Interviewer: Which surface of the target does this binder cover?

Designer: The target is a DUF503 domain-containing protein from Eubacteriales. The binder, a nanobody, covers a strand near its C-terminus that mixes acidic and hydrophobic residues, along with parts of a helix and the N-terminal strand. All structures and outcomes here are computed predictions, and experiments might show otherwise.

Interviewer: The target sequence is: MTTLSARLTFYIPYSVSLKDKRQVCRSLVEKTRNRFNVSIAEVDTQDAHKTLTLGIAVVSGDTAHAQRSLNQIIRFMEEHAEAELIDIEEGA

The starting binder, numbered sequentially rather than by an antibody scheme, is: DVQLVESGGGVVQPGGSLRLSCVASGYTVSNLFMGWYRQAPGKEREKVAHISGPDLIFYADSAKGRFTISRDESKNTVYLQMNSLRPEDTAAYYCRANRRTSIIAYWGQGTLVTVSS

Structure prediction before any mutation:
């Protein structure tokens, strides 16, 4: 059994307020949860209105499967975010 | 897949400058998330700067105002221009890259920077 996590940083060029960011965050989190069994939350940059930092985590039978699952989720999030994905880091 | 080769490290006096280079192969730098990290002896590796697009640049607080990250697509290279160097900047500097939408990171072998009076 393996738990694997990732830290994803998104840039929202049109955002001018924390309200704008929260709407982007809520929409992306809801879409992602509807498609995948994933733990997801905002984990950093809470005070930055143009930057959204999300943590995601999965549990899988082995590390290779966990990596493939995270990559699928990352591709989905990149495709469906009203934001630009700018960084991916392995979580703690 | 992706290979990264750092160069440009050396010994400099405080207040000096160095330019680090990270040459990528196997993938175009415009399609990579790329950054510079450093590790001083006995310390954890830390992010220094990151670039994912022309205006999508991040600096750690310790680097702001002194370091500049840039990329040259014609040479498939990412640079770190380091100015006003201090003894606490002494570290091994590593280039890191991810392909877009992949958790898998690629690292260079590192280049040593020593700042001593």
């Amino acid at each position: 059994m393996t738990t694997l996590s990732a830290r994803l940083t998104f840039y929202i060029p049109y955002s001018v307020s924390l309200k704008d960011k929260r709407q982007v965050c809520r929409s992306l989190v809801e879409k992602t949860r509807n498609r995948f069994n994933v733990s997801i939350a905002e984990v950093d940059t809470q005070d930055a209105h143009k930057t959204l930092t999300l943590g995601i985590a999965v549990v899988s039978g082995d590390t290779a499967h966990a990596q493939r699952s995270l990559n699928q989720i990352i591709r989905f999030m990149e495709e469906h975010a009203e934001a630009e994905l700018i960084d991916i880091e392995e979580g703690a | 897949d992706v290979q990264l080769v750092e160069s440009g490290g050396g010994v400099v006096q405080p207040g000096g400058s160095l330019r680090l280079s990270c040459v990528a192969s196997g993938y175009t730098v415009s399609n990579l998330f790329m950054g510079w990290y450093r590790q001083a002896p006995g310390k954890e590796r830390e992010k220094v700067a990151h670039i994912s697009g022309p205006d999508l640049i991040f600096y750690a607080d310790s680097a702001k105002g002194r370091f500049t990250i840039s990329r040259d697509e014609s040479k498939n290279t990412v640079y770190l221009q380091m100015n006003s160097l201090r003894p606490e900047d002494t570290a091994a500097y590593y280039c890191r890259a991810n392909r877009r939408t992949s958790i898998i990171a690629y690292w260079g072998q590192g280049t040593l920077v020593t700042v001593s009076s």

Each variant is compared with the baseline, the best design so far. Would Leu56→Glu make the binder better?

Designer: Probably not; it looks worse. Leu56, in CDR2, rests against target Tyr11, Glu84 and Ile86, whereas the glutamate variant has no reliable placement. Trading a hydrophobic contact for a negative charge near target Glu84 is a plausible cause.

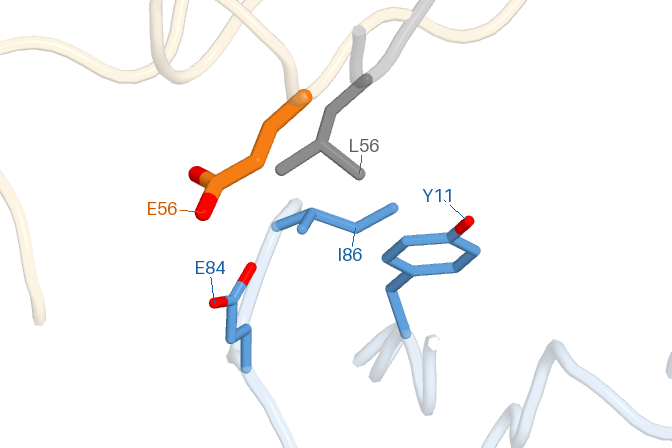
Leu56→Glu beside target Tyr11, Glu84 and Ile86, with the old side chain gray, the new one orange and target residues blue. Only one of the repeated predictions is pictured each time, with dashes for its possible hydrogen bonds; a bond that most other predictions lack is treated as absent in the text.

Interviewer: Were the binder to carry Asn98→Leu, how would it fare?

Designer: Likely worse than the baseline. Asn98, in CDR3, only grazes target Ile88, yet with leucine the binder's position becomes uncertain. So light a contact doesn't explain the loss.

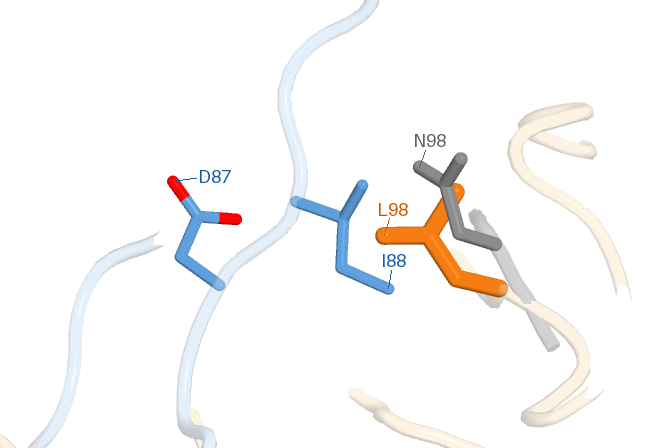
Asn98→Leu near target Asp87 and Ile88.

Interviewer: With Leu56→Phe and Ser102→Tyr, would it lose grip?

Designer: No, its predicted grip tightens, and both changes enter the baseline. Phe56 keeps leucine's contacts with target Tyr11 and Ile86, though not Glu84. In CDR3, Ser102 brushes target Asn71 and Ile88, while Tyr102 packs against that asparagine. Binder Ile103 and Ile104 also reach target Gln67. The rings may fill the interface better, but neither earns the credit alone.

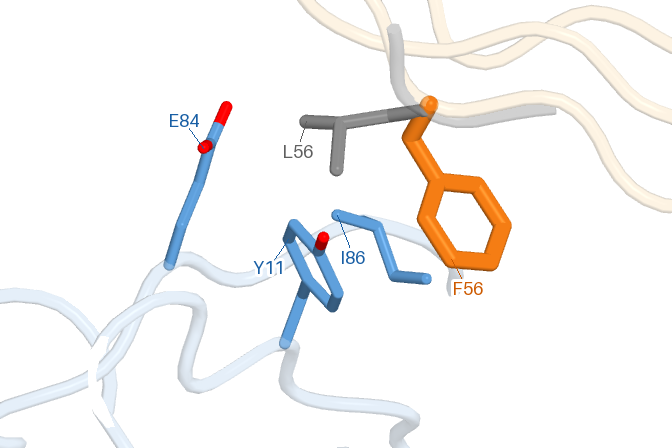
Leu56→Phe with target Tyr11, Glu84 and Ile86.

Interviewer: Do Ile103→Asn and Ile104→Asn make the association less stable?

Designer: Yes, far less stable in the prediction. In CDR3, Ile103 lies against target Ala6, Gln67, Ile74 and Glu90, with its backbone hydrogen-bonded to Asn71, and Ile104 meets target Gln67. With two asparagines, no convincing complex emerges. Polar amides probably suit this partly hydrophobic patch poorly.

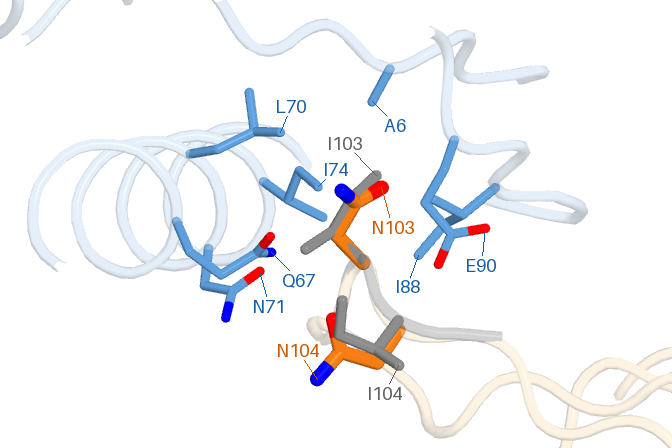
Ile103→Asn and Ile104→Asn among target Ala6, Gln67, Asn71, Ile74 and Glu90.

Interviewer: Would Phe33→Met with Arg96→Lys count as affinity maturation?

Designer: Yes, predicted affinity rises, and both are kept. Met33, in CDR1, covers target Leu85 through Ile88 just as phenylalanine does. Lys96, in CDR3, retains arginine's salt bridge to target Asp87 and hydrogen bond to the Ile88 backbone. Binder Ile103 gains target Leu70, while binder Tyr37 and Thr101 lose target Glu89 and Glu78, respectively. These contacts don't clearly account for the gain.

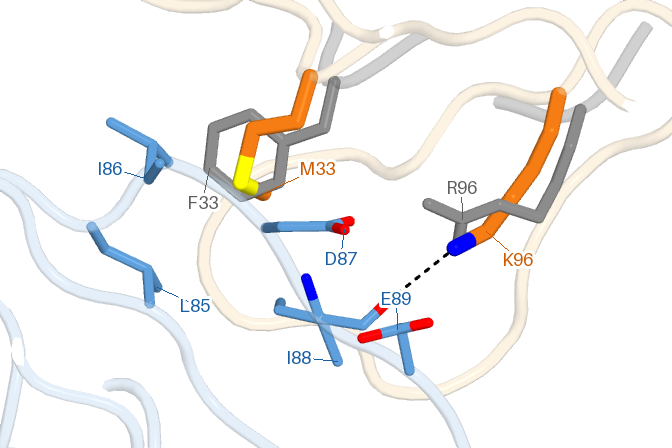
Phe33→Met and Arg96→Lys along target Leu85 through Glu89.

Interviewer: Is the variant with Ile103→Lys and Ile104→Leu a better binder?

Designer: No, it is predicted to be far poorer, and its placement is unreliable. Ile104 only skims target Gln67 and Glu90, but Ile103 nestles against target Ala6, Leu70 and Ile74. Burying a charge there is probably costly, although the leucine may contribute.

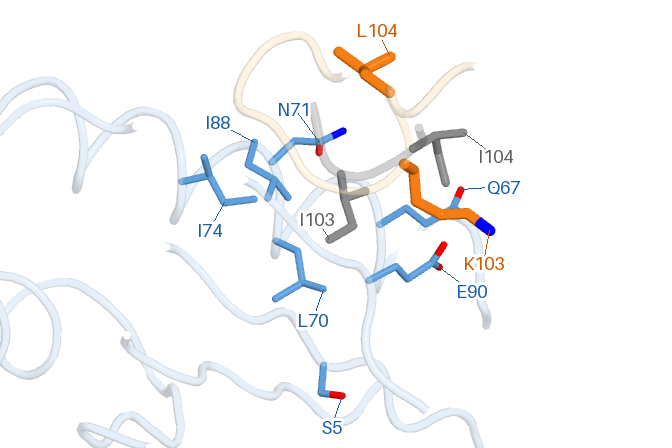
Ile103→Lys and Ile104→Leu, laid onto the earlier design's pose, near target Gln67, Leu70, Ile74 and Glu90.

Interviewer: Would Ile104→Phe improve the binder?

Designer: Probably, yes, and it joins the baseline. Phenylalanine packs against target Gln67 and Glu90, which isoleucine hardly reaches, although binder Ile103 gives up its contact with that glutamate. Even polar side chains have carbon stems, and the larger ring may lie against them.

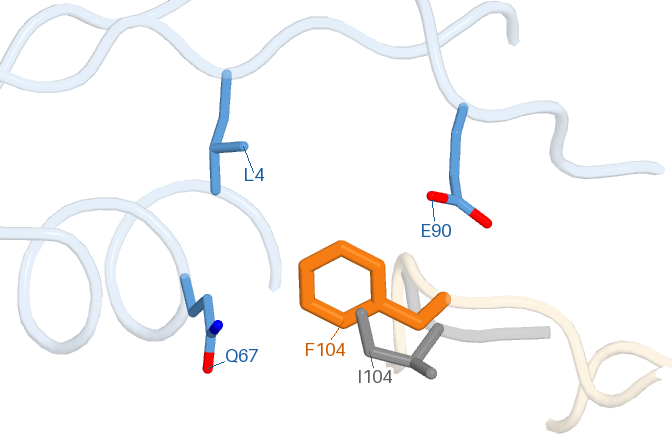
Ile104→Phe beside target Leu4, Gln67 and Glu90.

Interviewer: How would a binder carrying Thr101→Asp fare?

Designer: Likely far worse than the baseline. Thr101, in CDR3, leans on target Arg75. Aspartate keeps that contact, adds a salt bridge to it and makes a backbone hydrogen bond to target Asn71. However, contacts along the strand rearrange: some form, but binder Lys47 loses its salt bridge to target Asp87, and binder Ser52 its bond to target Ile86. Those losses may outweigh the local gain.

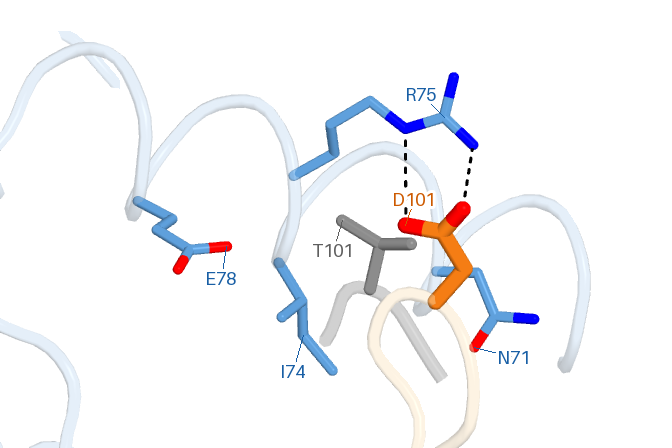
Thr101→Asp with target Asn71, Ile74, Arg75 and Glu78.

Interviewer: If the Ile103→Tyr variant were made, would it lose grip?

Designer: Yes, its modelled grip loosens greatly. Isoleucine contacts target Ala6 and Leu70. Tyrosine keeps the latter, hydrogen-bonds to target Gln67 and reaches Glu90, but leaves Ala6. Binder Lys47 and Ser52 again lose those same bonds to the strand. The ring may fit poorly enough to disturb the wider interface.

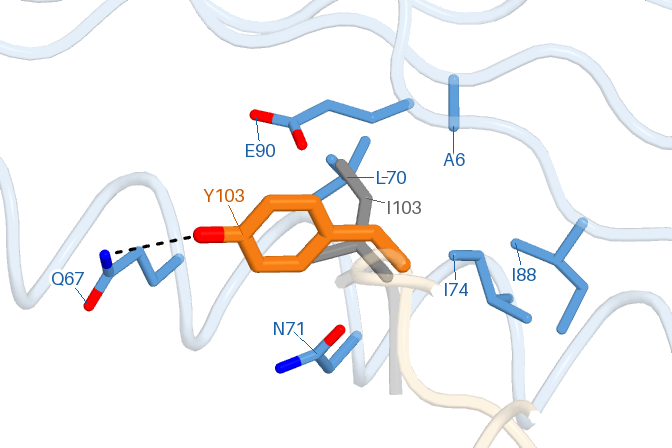
Ile103→Tyr among target Ala6, Gln67, Leu70 and Glu90.

Interviewer: Do Lys96→Arg and Ala105→Asn destabilize the association?

Designer: Yes, its computed stability falls sharply. Arg96 makes the same bonds as lysine to target Asp87 and Ile88. Asn105, also in CDR3, keeps alanine's backbone bond to target Glu90, packs against it and adds bonds to the target backbone at Ile88 and Glu90. The contacts leave the decline unexplained, and extra hydrogen bonds evidently guarantee nothing.

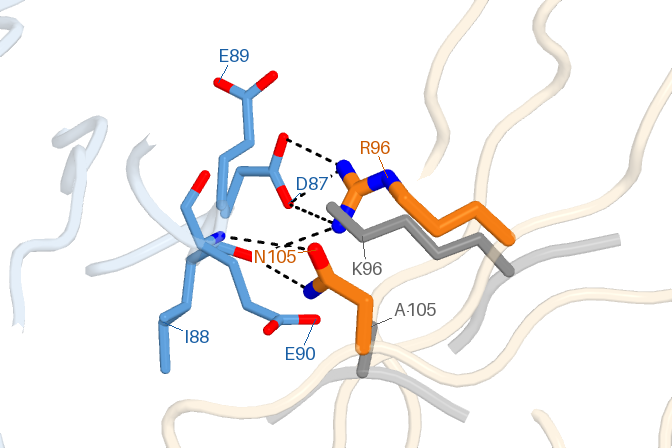
Lys96→Arg and Ala105→Asn along target Asp87 through Glu90.

Interviewer: Would His50→Phe with Phe104→Met mature affinity?

Designer: No, expected affinity erodes badly. His50, in CDR2, hydrogen-bonds to the backbone of target Ile86. Phenylalanine still touches target Asp87 but cannot make that bond, and binder Ser52 and Asn98 lose their bonds to the strand too. Met104 scarcely reaches target Gln67 and Glu90, where the ring packs. Either change could be responsible.

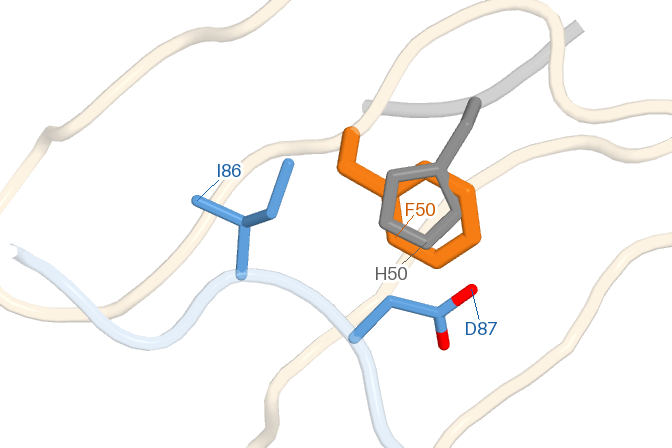
His50→Phe beside target Ile86 and Asp87.

Interviewer: Is the version with Asn98→Ser and Ile103→Pro better than the baseline?

Designer: No, it is predicted to bind far more poorly, with no dependable docking arrangement. In this baseline, Asn98 packs against target Ile88 and hydrogen-bonds to its backbone, which serine may be too short to do. Ile103 contacts target Ala6 and Leu70 and bonds through its backbone to Asn71. Proline, rigid and lacking an amide hydrogen, could upset that fit.

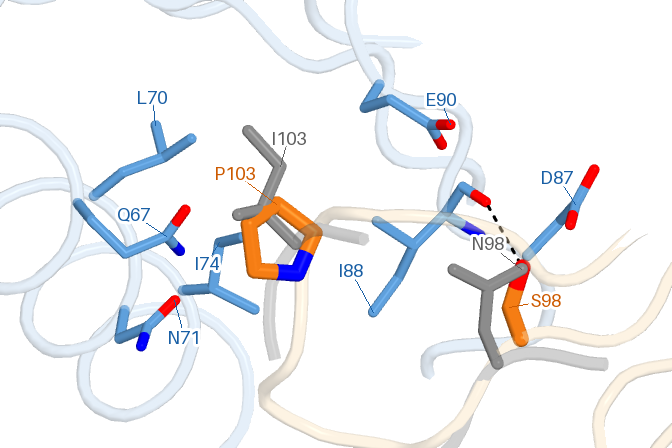
Ile103→Pro and Asn98→Ser with target Leu70, Asn71, Asp87 and Ile88.

Interviewer: Would Ser52→Phe make the binder better?

Designer: Probably not; it looks much worse. Ser52, in CDR2, touches target Ile86 and hydrogen-bonds to its backbone. Phenylalanine spreads over target Glu84 and Ile86 but forfeits the bond, and binder Arg100 loses its bond to the backbone of target Leu85. Extra packing seems a poor substitute for bonding to this strand.

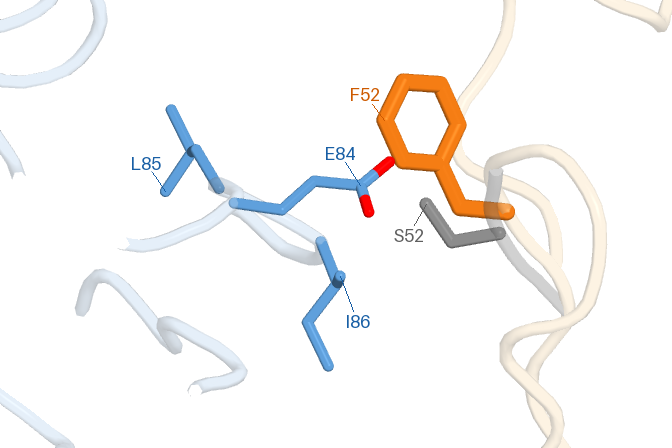
Ser52→Phe near target Glu84, Leu85 and Ile86.

Interviewer: Were the binder to carry Asn98→Phe, how would it compare?

Designer: Likely far worse. The ring contacts target Asp87 and Ile88 but lacks asparagine's hydrogen bond to the strand. The binder shifts, and its Met33 comes away from target Leu85, Ile86 and Asp87. Together with the leucine variant, this suggests that hydrophobic bulk is unwelcome here.

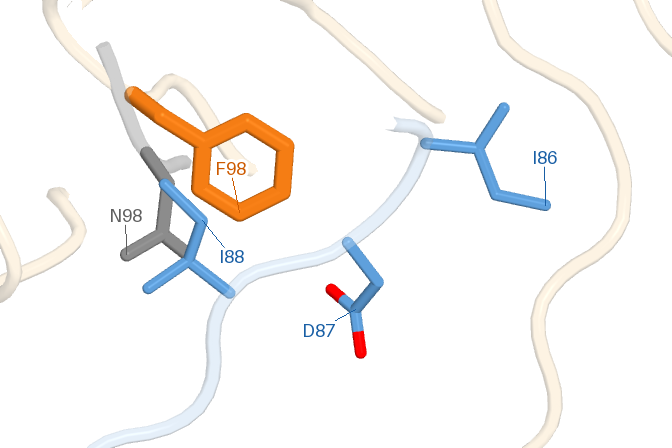
Asn98→Phe beside target Ile86, Asp87 and Ile88.

Interviewer: Would Arg100→Ile loosen its grip?

Designer: Yes, the predicted grip weakens. Arg100, in CDR3, forms a salt bridge with target Glu78 and a hydrogen bond to the backbone of target Leu85. Isoleucine merely rests against the glutamate, so the missing charge and hydrogen-bond donors probably matter.

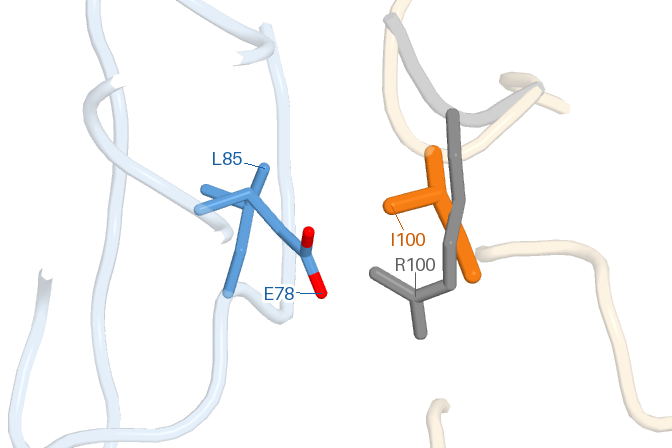
Arg100→Ile with target Glu78 and Leu85.

Interviewer: Do Asn98→Arg and Thr101→Ile make the complex less stable?

Designer: Yes, much less stable as modelled. The baseline has Asn98 bonded to target Ile88 and Thr101 against target Arg75, while the variant cannot be placed with confidence. Both replacements are larger, so crowding is plausible, but their effects can't be separated.

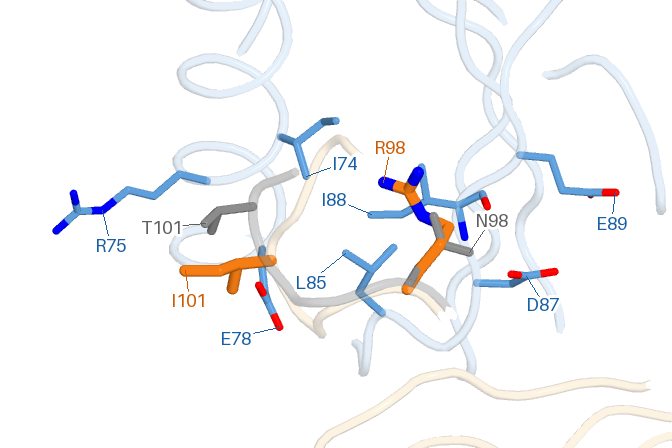
Thr101→Ile and Asn98→Arg, laid onto the earlier design's pose, near target Arg75, Glu78, Asp87 and Ile88.

Interviewer: Would Ser52→Tyr with Tyr102→His be affinity-maturing?

Designer: No, predicted affinity drops steeply. Tyr52 stays against target Ile86 without serine's hydrogen bond, and binder Asn98 and Arg100 also lose their bonds to the target backbone. His102, like Tyr102 in this baseline, only brushes target Asn71 and Ile88. The resemblance to Ser52→Phe points to position 52, without proving it.

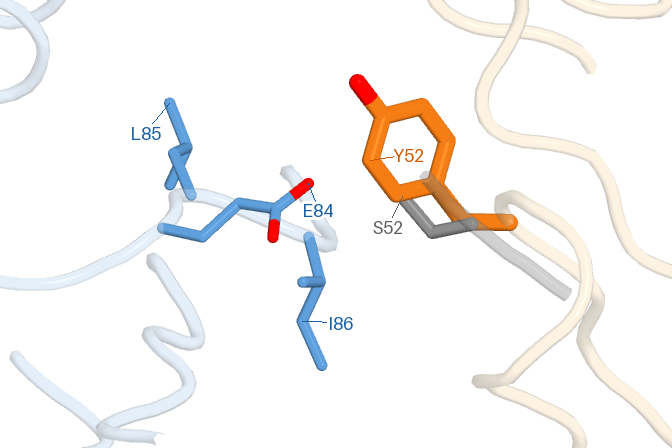
Ser52→Tyr near target Glu84, Leu85 and Ile86.

Interviewer: Is the Thr101→Gly version a better binder than the baseline?

Designer: Yes, it is predicted to be better, and the change is kept. Threonine's packing against target Arg75 gives way to a hydrogen bond from the glycine backbone, and binder Ile103 gains target Leu4. Glycine permits backbone angles that other residues resist, which may let the loop settle closer.

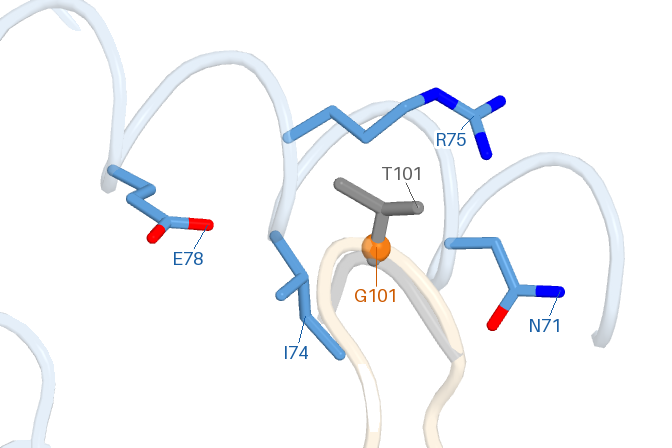
Thr101→Gly with target Asn71, Ile74, Arg75 and Glu78.

Interviewer: Would His50→Ile with Phe104→Ala improve the binder?

Designer: Probably not; it looks far worse. Ile50 touches target Ile86 but lacks histidine's bond to its backbone, and Ala104 has no steady contact where the ring meets target Gln67 and Glu90. Binder Ser52 switches its bond to target Leu85, and binder Asn98 loses its bond to target Ile88. Both changes may contribute.

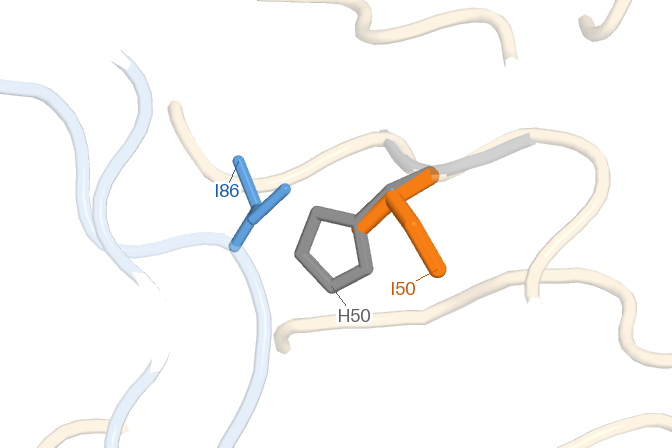
His50→Ile beside target Ile86, with the old binder laid onto the new pose.

Interviewer: Which design is best overall?

Designer: The one carrying Phe33→Met, Leu56→Phe, Arg96→Lys, Thr101→Gly, Ser102→Tyr and Ile104→Phe. It is predicted to be far better than the start, with a confidently modelled interface.

Its sequence is: DVQLVESGGGVVQPGGSLRLSCVASGYTVSNLMMGWYRQAPGKEREKVAHISGPDFIFYADSAKGRFTISRDESKNTVYLQMNSLRPEDTAAYYCKANRRGYIFAYWGQGTLVTVSS

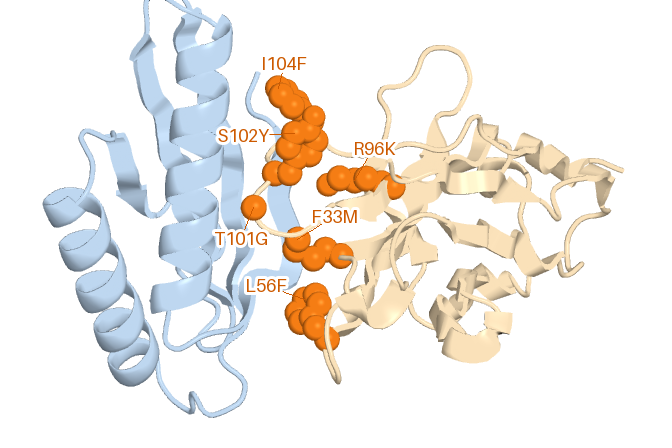
The whole final complex, with the target pale blue, the binder pale orange and side chains that differ from the start as orange spheres.

Interviewer: What does this target want from a binder?

Designer: The predictions favor polar side chains that hydrogen-bond to the strand's backbone: binder His50 and Ser52 to target Ile86, and binder Lys96 and Asn98 to target Ile88. Positive charges complement the acidic surface, with the binder's framework Lys47 and its Lys96 pairing with target Asp87, and binder Arg100 with target Glu78.

Around those bonds, they favor well-fitted hydrophobic groups. Binder Met33 lies across the strand, Phe56 against target Tyr11 and Ile86, Ile103 against target Leu4, Ala6 and Leu70, and Phe104 against target Gln67 and Glu90. Glycine suits binder position 101. Met33, Lys96, Phe56 and Tyr102 arrive in paired changes, so their individual worth is less certain.

The predictions argue against acids at binder positions 56 and 101, hydrophobic bulk at 52 and 98, and losing the arginine at 100. Every variant replacing His50 or Ile103 also fares far worse, though mostly alongside another change. A new contact appears worthwhile chiefly when the existing hydrogen bonds to the strand's backbone survive.